# Minibinder design against a 5-formyltetrahydrofolate cyclo-ligase

The target is 5-formyltetrahydrofolate cyclo-ligase from an unclassified Cenarchaeum.

Target sequence: MRDPSRESLRQVLLKRRDATSHEMLKIVSESIRNILRGSSLFDDITNVGVYHAIGSEVMTSGIIQDLLGSGRNVFLPAIQNNVIVFKNVHGIKDLIPGIFGIMEPRETCMTGRPNILLVPAVGATLSGIRLGYGHGYYDRYIQKNCPVTICVTMDKQVVKKIPSNPSDAPMNWIVTESQLHRV

Starting binder: GDDYEDLSEFFYDLLDWMRENGEDLREELNPSELYDILNEAVEEFPEQSDNEDFIPQLKNAANFAFDQVFFDYPVDGEITLDEFLDKMEELFE

Backbone model:
């Protein structure tokens, strides 16, 4: 591919992210956790959506525990009928394997509408464009429900440009191991 | 049993299998080494399910559990394989 396209860029950035050692991923993830903990983003927020990490995604277990420990309602994603929903969890025992082998909240967990949402990314721009896995689940949810969005990624996954897509949901914040950036 | 409907049962069976098939339960290992051992074990674990997604599901669950146990653990901290397996078992208790 001589000229980058969205799919070509996704493949390059996935390969780059997957090259991160587990040790480095843990360090990056702890830095992001500390940045969020020190921020005022959650000061008056009760309902928070958070993904649980798979593969080389920024790890969120510490963030989830901090939110639960502070008395907030934490919502994790589940895929139902090709649509993402967010379900309230209180701990690891609320999770079961779901579509694609990803841990999801049990069907009996209550569906809710988080006020703020931590969103995983393959890539991002500081202008608020997020590059995901290509399924559009988060983009459709965000456009419909309009939560405050925090795109969670690594410094090396932040790029100058991502070819735009009309269906992209813009991010409000970008967090990496070095910064919390307001879009 | 042969037919696992609850991933937690598979997870406990994996941990039991690792304890029985581990080289040295007293070996001290850092989180990165334990992560590699866990993921190798998932791939070697004898499957008793006709679910074609079983190994990817078990891998995701094991890695999630690893994260839950070790998110606060120092990067260069060491524990024995036996202590690691105990921590993993206690997570769902």
């Amino acid at each position: 591919m001589r000229d980058p396209s969205r799919e070509s860029l996704r493949q390059v950035l996935l390969k780059r992210r997957d090259a991160t050692s587990h040790e480095m991923l843990k360090i990056v993830s702890e830095s992001i956790r500390n940045i969020l903990r020190g921020s005022s983003l959650f000061d008056d927020i009760t309902n928070v959506g958070v993904y649980h990490a798979i593969g080389s995604e920024v790890m969120t277990s510490g963030i989830i525990q901090d939110l639960l420990g502070s008395g907030r309602n934490v919502f994790l994603p589940a895929i139902q009928n090709n649509v993402i929903v967010f379900k309230n969890v209180h701990g690891i025992k609320d999770l079961i394997p779901g579509i694609f082998g990803i841990m999801e909240p049990r069907e009996t967990c209550m569906t809710g509408r988080p006020n703020i949402l931590l969103v995983p990314a393959v890539g991002a721009t500081l202008s608020g464009i997020r590059l995901g896995y290509g399924h559009g689940y988060y983009d459709r949810y965000i456009q419909k429900n309009c939560p405050v969005t925090i795109c969670v990624t690594m410094d090396k996954q932040v790029v100058k440009k991502i070819p735009s897509n009309p269906s992209d949901a813009p991010m409000n914040w970008i967090v990496t191991e070095s910064q919390l950036h307001r879009v | 049993g042969d037919d696992y409907e609850d991933l937690s049962e598979f997870f406990y069976d994996l941990l039991d299998w690792m304890r029985e098939n581990g080289e040295d339960l007293r070996e001290e290992l850092n989180p990165s080494e334990l992560y590699d051992i866990l993921n190798e074990a998932v791939e070697e674990f004898p499957e008793q399910s006709d679910n074609e997604d079983f190994i990817p599901q078990l891998k995701n669950a094991a890695n999630f559990a690893f994260d839950q146990v070790f998110f606060d653990y120092p990067v260069d901290g060491e524990i024995t394989l036996d202590e690691f397996l105990d921590k993993m078992e206690e997570l769902f208790e």

All structures here are computed models, and every binding outcome is a prediction drawn from them rather than a measurement.

## The Pro97–Gly101 stretch and the binder's loops

Round 1 makes L7E in the binder's first helix, where Leu7 rests against the target's Pro97. With this mutation, the complex is predicted to be less stable than that of the starting design, which remains the incumbent. The model no longer places the binder with confidence. Proline offers a nonpolar ring and no partner for a charge, so glutamate is probably a poor neighbor.

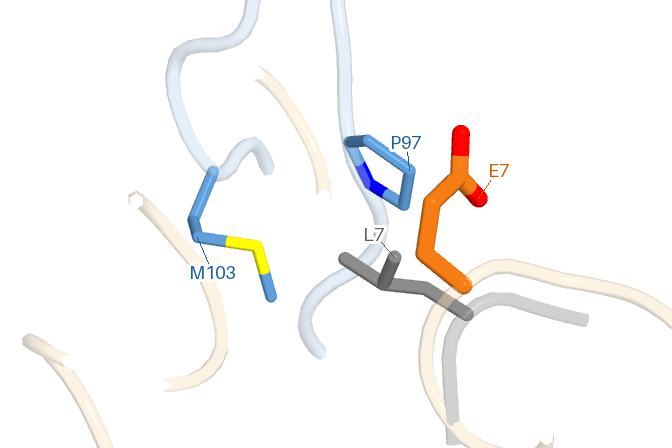
L7E overlaid on the earlier pose near Pro97 and Met103, with the old side chain gray, the new one orange and target residues blue. Dashes in these pictures mark polar contacts in a single prediction; the discussion ignores those that don't recur across predictions.

Round 2 brings Q57A to helix 3, where Gln57 lies against the target's Gly101. The model reports improved binding, and the variant becomes the incumbent. Ala57 packs against the target's Phe100, while the binder's Tyr4 gains contact with Pro97. A small, helix-favoring side chain may let the surfaces approach more closely than a long polar one does.

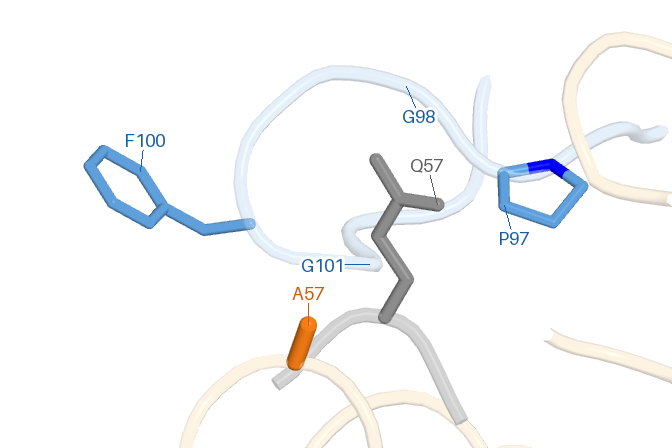
Q57A with target residues Pro97, Gly98, Phe100 and Gly101.

Round 3 tries P74D in the loop after helix 3, where Pro74 only grazes the target's Lys26. Predicted binding drops sharply, and the mutation is discarded. No reliable pose emerges. Aspartate beside lysine looks attractive, but proline restricts the backbone, and it may be holding its neighbors Tyr73 and Val75 in position against Lys26.

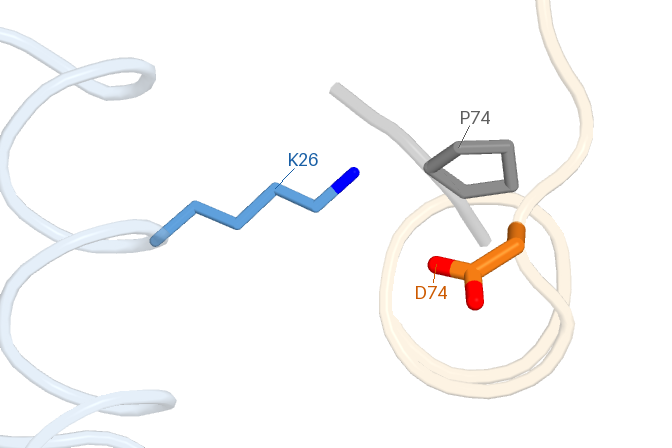
P74D beside the target's Lys26.

Round 4 tests Y4S near the binder's N-terminus, where Tyr4 leans on the target's Ile96 and Pro97. Predicted affinity stays about level with the incumbent's, so tyrosine is kept. Ser4 just brushes Pro97. Since most of the contact disappears at little cost, this packing seems peripheral.

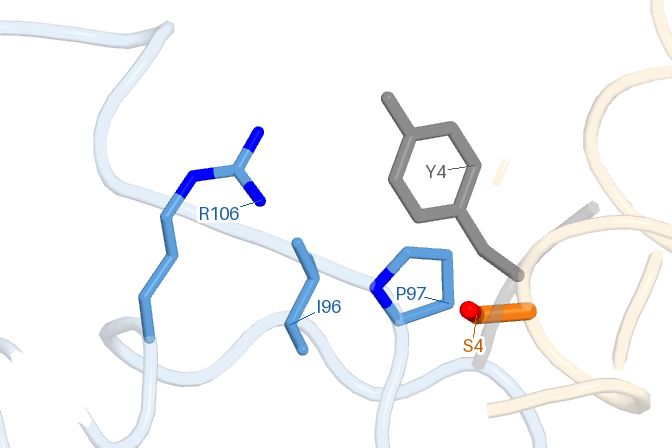
Y4S with target residues Ile96, Pro97 and Arg106.

In round 5, E93Q changes the binder's last residue, which forms a backbone hydrogen bond with the target's Lys93. Introduce it and the model gives a steep decline in binding, so glutamate stays. Gln93 makes no lasting contact with the target. The two side chains have similar shapes, which suggests that the negative charge helps hold the chain end near the lysine.

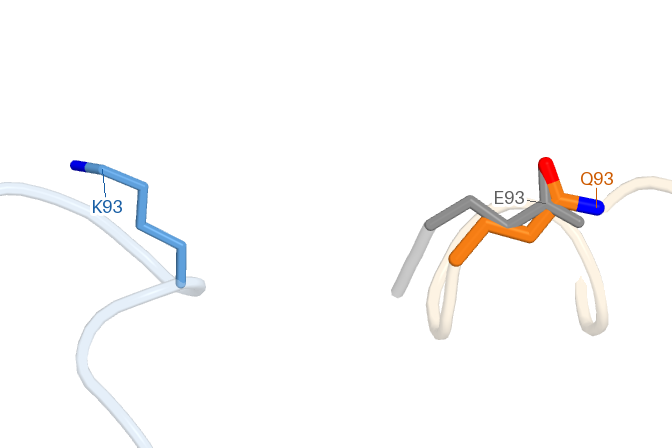
E93Q beside the target's Lys93.

## Helix 3 and the Ile92 patch

Round 6 makes F66P in helix 3, where Phe66 packs against the target's His22. Set against the incumbent, the variant is predicted to bind far worse and is dropped. Its placement becomes uncertain. Proline removes the aromatic ring and lacks the backbone NH that a helix needs, so both the contact and the helix may suffer.

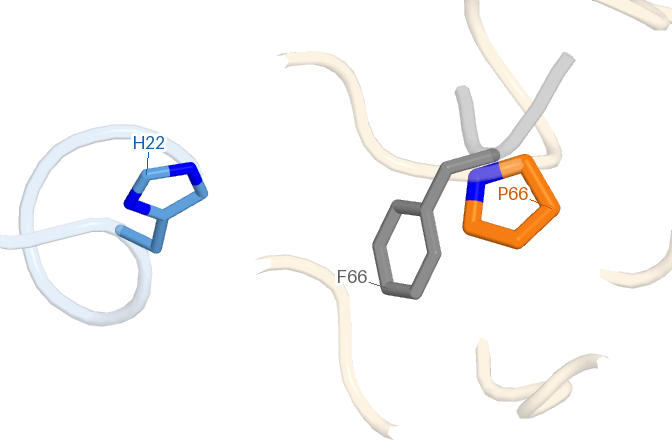
F66P beside the target's His22.

Round 7 turns to Q68R. The binder's Gln68 hydrogen-bonds to the target's Ser61 and packs against its Ile92. If arginine takes this place, the complex is expected to be much less stable, and the incumbent stands. The model finds no convincing arrangement. A longer, charged side chain probably cannot satisfy the serine while fitting beside the nonpolar isoleucine.

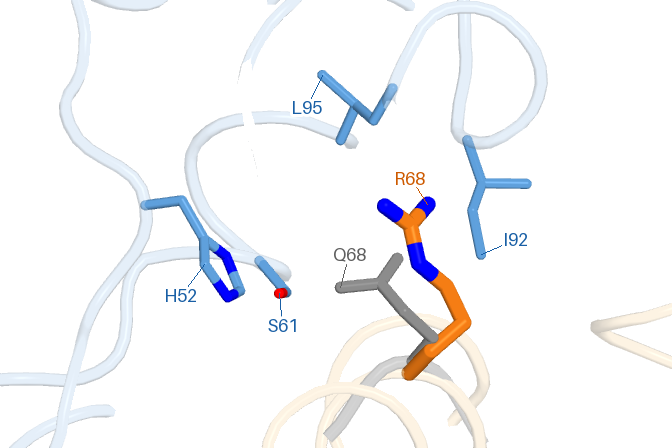
Q68R overlaid on the earlier pose, with target residues His52, Ser61, Ile92 and Leu95.

Round 8 applies F92L near the binder's C-terminus, where Phe92 also contacts the target's Ile92. The model reports badly impaired binding, so phenylalanine is retained. The variant has no well-defined pose. Leucine is hydrophobic too, which suggests that the ring's size and shape matter, either against the target or within the binder's fold.

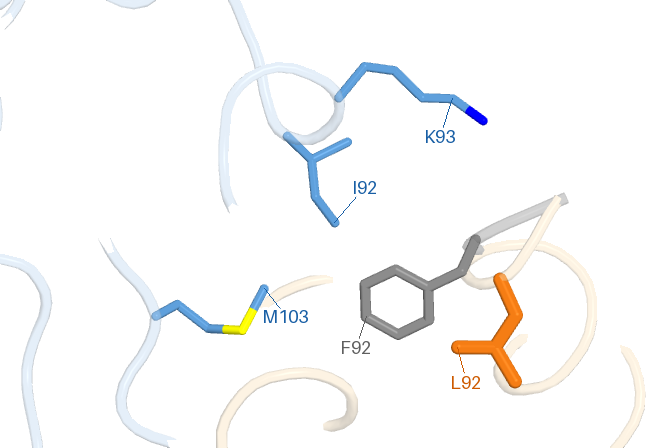
F92L overlaid on the earlier pose, with target residues Ile92, Lys93 and Met103.

Round 9 returns to Phe66, the binder's contact with the target's His22, this time with F66L. Binding falls steeply in the model, and the incumbent is unchanged. Again the binder cannot be placed reliably. Leucine suits helices, so backbone disruption is an unlikely explanation here. The feature missing from both leucine and proline is a flat aromatic ring, which this position may need.

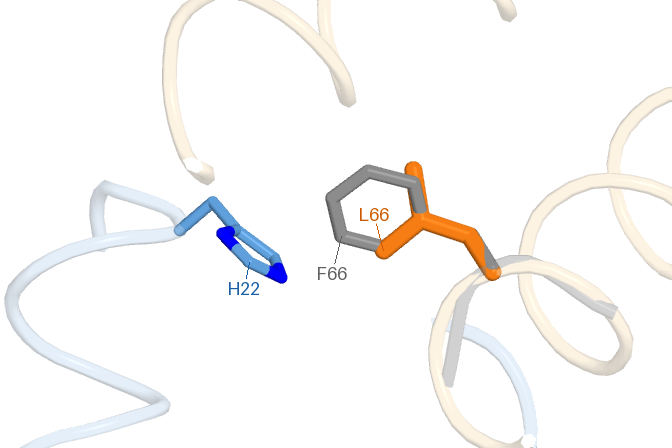
F66L overlaid on the earlier pose beside the target's His22.

Round 10 tests F70A at the end of helix 3, where Phe70 makes a backbone hydrogen bond with the target's Lys26. Predicted affinity is greatly diminished, and the mutation is set aside. No trustworthy pose remains. Alanine has the same backbone atoms, so the contact alone does not explain the loss. The ring may support the local structure that presents them.

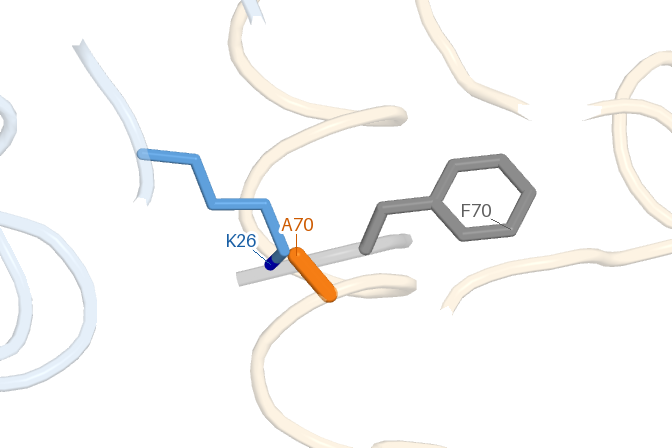
F70A overlaid on the earlier pose beside the target's Lys26.

## Around Pro97, His22 and Lys26

Round 11 places A61L in helix 3, where Ala61 barely reaches the target's Gly101. The predicted result is an improvement in binding, and the new incumbent is Q57A/A61L. Leu61 lightly touches the target's Pro97, Gly101 and Met103. Elsewhere, the binder's Phe92 gains Met103, its Tyr4 moves from Ile96 and Pro97 to Ile99, and its Leu7 leaves Pro97. Leucine may fill spare room over this nonpolar surface, though the accompanying shifts could also contribute.

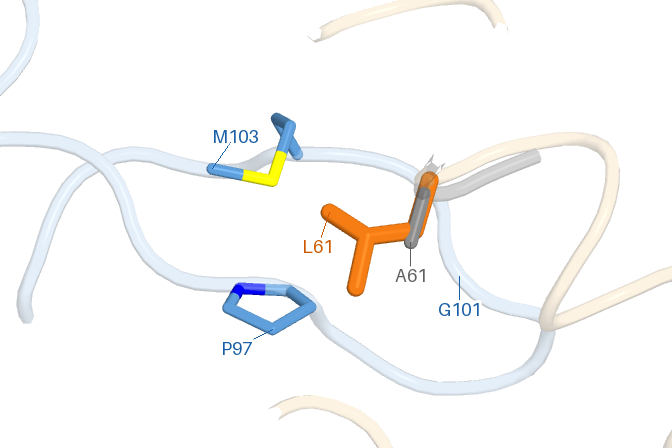
A61L with target residues Pro97, Gly101 and Met103.

Round 12 makes F66H, replacing the binder's phenylalanine that rests on the target's His22. Compared with the incumbent, this variant is predicted to bind better, and Q57A/A61L/F66H takes over. His66 itself hardly touches His22. However, in the binder's helix 2, Ser32 now packs against and hydrogen-bonds to His22, and Pro31 meets the target's Lys26. The recent contacts of Tyr4 with Ile99 and Phe92 with Met103 disappear. Unlike proline and leucine, histidine preserves a flat ring, and its smaller size may let helix 2 settle closer.

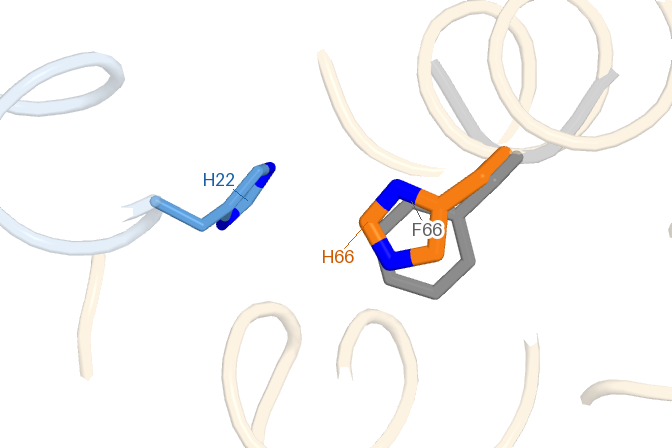
F66H beside the target's His22.

Round 13 examines Y73K in the loop after helix 3, where Tyr73 forms a backbone hydrogen bond with the target's Lys26. With lysine here, the complex is predicted to be about as stable as before, and the incumbent keeps its place. Lys73 preserves the bond, although the binder's Phe71 loses its backbone hydrogen bond to Arg33 and its Val75 loses contact with Glu23. The backbone seems to matter more than the side chain at position 73.

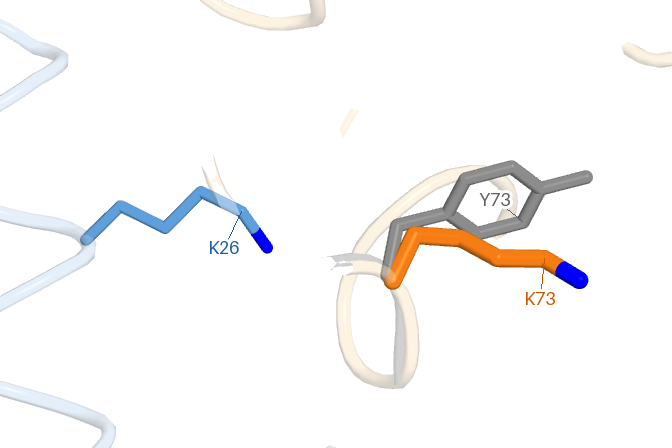
Y73K beside the target's Lys26.

Round 14 repeats Y4S on the current incumbent, in which Tyr4 has no consistent target contact. The model reports essentially unaltered binding, and the mutation is not adopted. Ser4 likewise makes no lasting contact, and the binder's Asp53 loses its packing on the target's Phe100. Together with round 4, this suggests that position 4 contributes little.

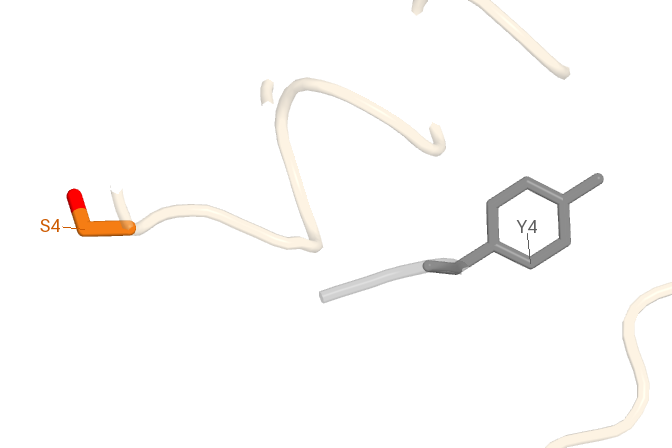
Y4S with the old binder overlaid on the new pose and no target residue near enough to draw.

Round 15 tries Y35I in helix 2, where Tyr35 packs against the target's His22. Modeled binding drops heavily, so tyrosine stays. The binder's position becomes uncertain. Isoleucine is shorter and branches close to the backbone, so it probably cannot reproduce the broad face that tyrosine offers the histidine.

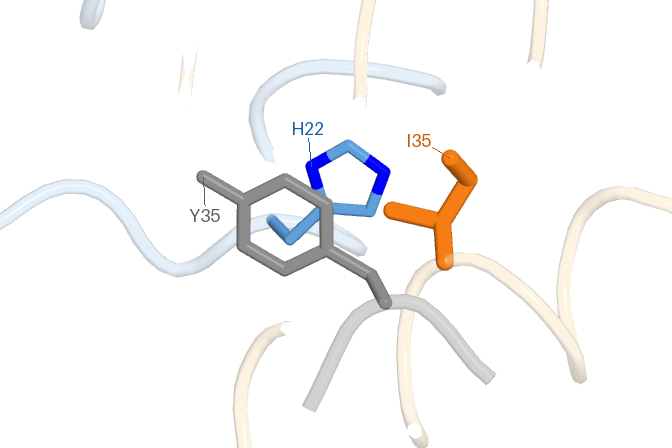
Y35I beside the target's His22.

Round 16 makes S32H in the same helix. Ser32 packs against the target's His22 and Glu23, hydrogen-bonding to the former and to the backbone of the latter. Predicted affinity ends up far below the incumbent's, and the mutation is rejected. The model cannot settle on a pose. Serine's small hydroxyl suits a close approach to the end of a target helix, where a histidine ring would probably crowd the surface and break those bonds.

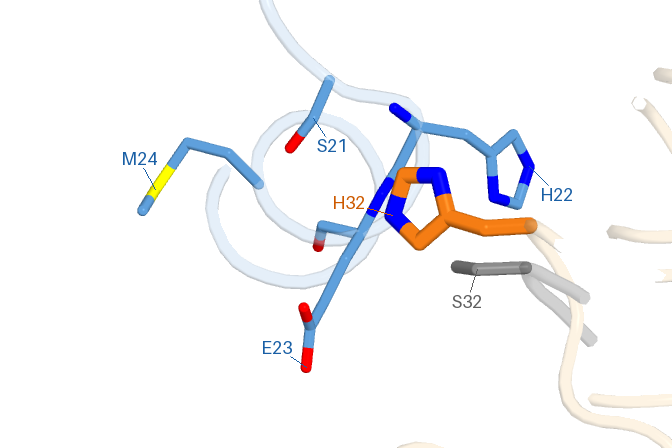
S32H overlaid on the earlier pose, with target residues Ser21, His22, Glu23 and Met24.

## Helix 3 opposite Phe100 and Leu95

Round 17 brings N60H to helix 3, where Asn60 hydrogen-bonds to the backbone of the target's Phe100 and packs against Gly101. The model predicts a large decline in binding, so asparagine is kept. His60 still contacts Gly101, but the hydrogen bond is gone. Farther away, the binder's Pro31 loses Lys26 and its Ser32 loses its packing on His22. The compact amide appears to fit the target's backbone precisely, whereas a bulkier ring may tilt the whole binder.

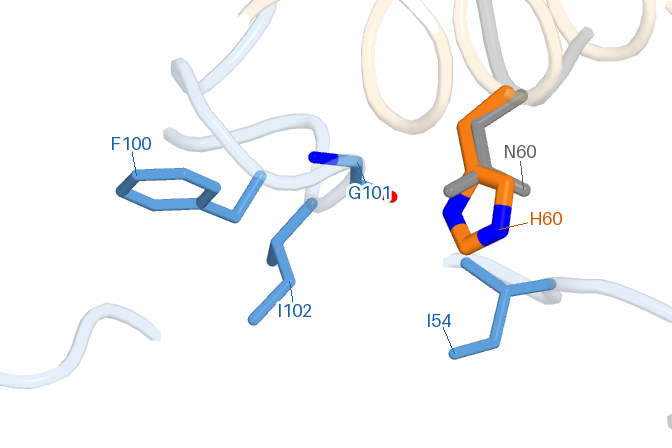
N60H with target residues Ile54, Phe100, Gly101 and Ile102.

Round 18 tests F64L in helix 3, where Phe64 nestles among the target's His52, Ile92, Leu95 and Met103. Measured against the incumbent in the model, the variant binds far worse and is not kept. It has no dependable pose. Leucine probably leaves part of this largely hydrophobic pocket empty and gives up the ring contact with His52.

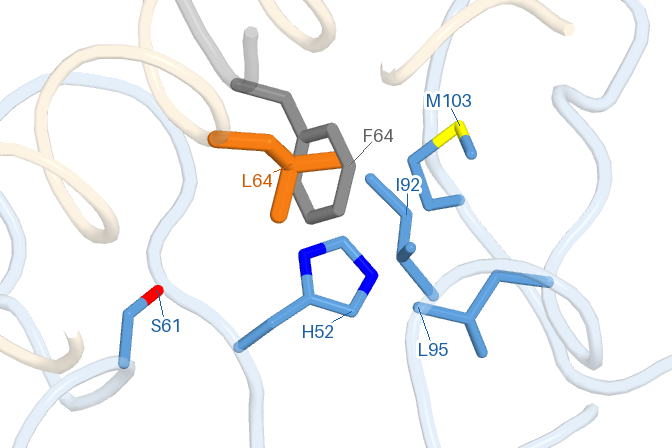
F64L overlaid on the earlier pose, with target residues His52, Ser61, Ile92, Leu95 and Met103.

## What this target wants from a binder

The best design overall is Q57A/A61L/F66H. It has a confidently modeled interface and is predicted to bind far better than the starting design.

Final binder: GDDYEDLSEFFYDLLDWMRENGEDLREELNPSELYDILNEAVEEFPEQSDNEDFIPALKNLANFAHDQVFFDYPVDGEITLDEFLDKMEELFE

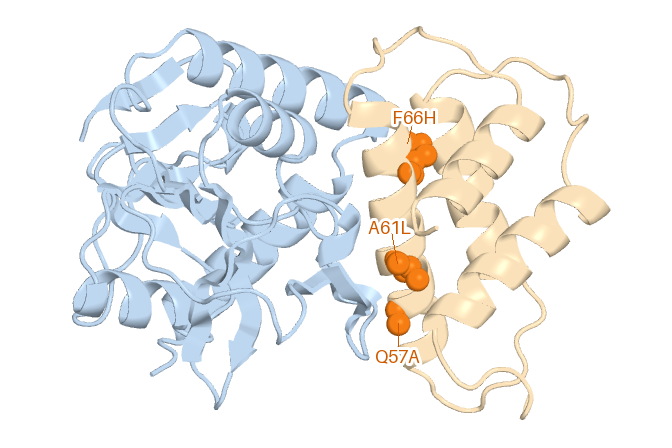
The final complex, with the target pale blue, the binder pale orange and side chains that differ from the start shown as orange spheres.

The predictions favor a binder whose helix 3 carries much of the interface. They favor a large aromatic at position 64 for the pocket lined by the target's His52, Ile92, Leu95 and Met103, with the binder's Phe92 also against Ile92. Along the target's Pro97–Gly101 stretch, they prefer small Ala57 against Phe100 and larger, nonpolar Leu61 against Pro97. Neutral amides suit the hydrogen-bonding sites, with Asn60 facing the Phe100 backbone and Gln68 facing Ser61.

Around the target's His22, the models favor small, polar Ser32, aromatic Tyr35 and a ring at position 66, with histidine the best of those tried. Near the target's Lys26, they favor keeping Phe70 and Pro74, probably for the backbone shape they support, and near its Lys93 they prefer acidic Glu93. The binder's Phe71 against Ser61, Gly62 and Gln65, and its Asp72 salt bridge to Arg33, persist from start to finish, but neither residue is tested. Positions 4 and 73 tolerate the substitutions tried.

The predictions argue against replacing the aromatics at 35, 64, 66, 70 and 92 with aliphatic residues, enlarging the hydrogen-bonding residues at 32, 60 and 68, putting a negative charge at 7 or 74, and neutralizing the side chain at 93.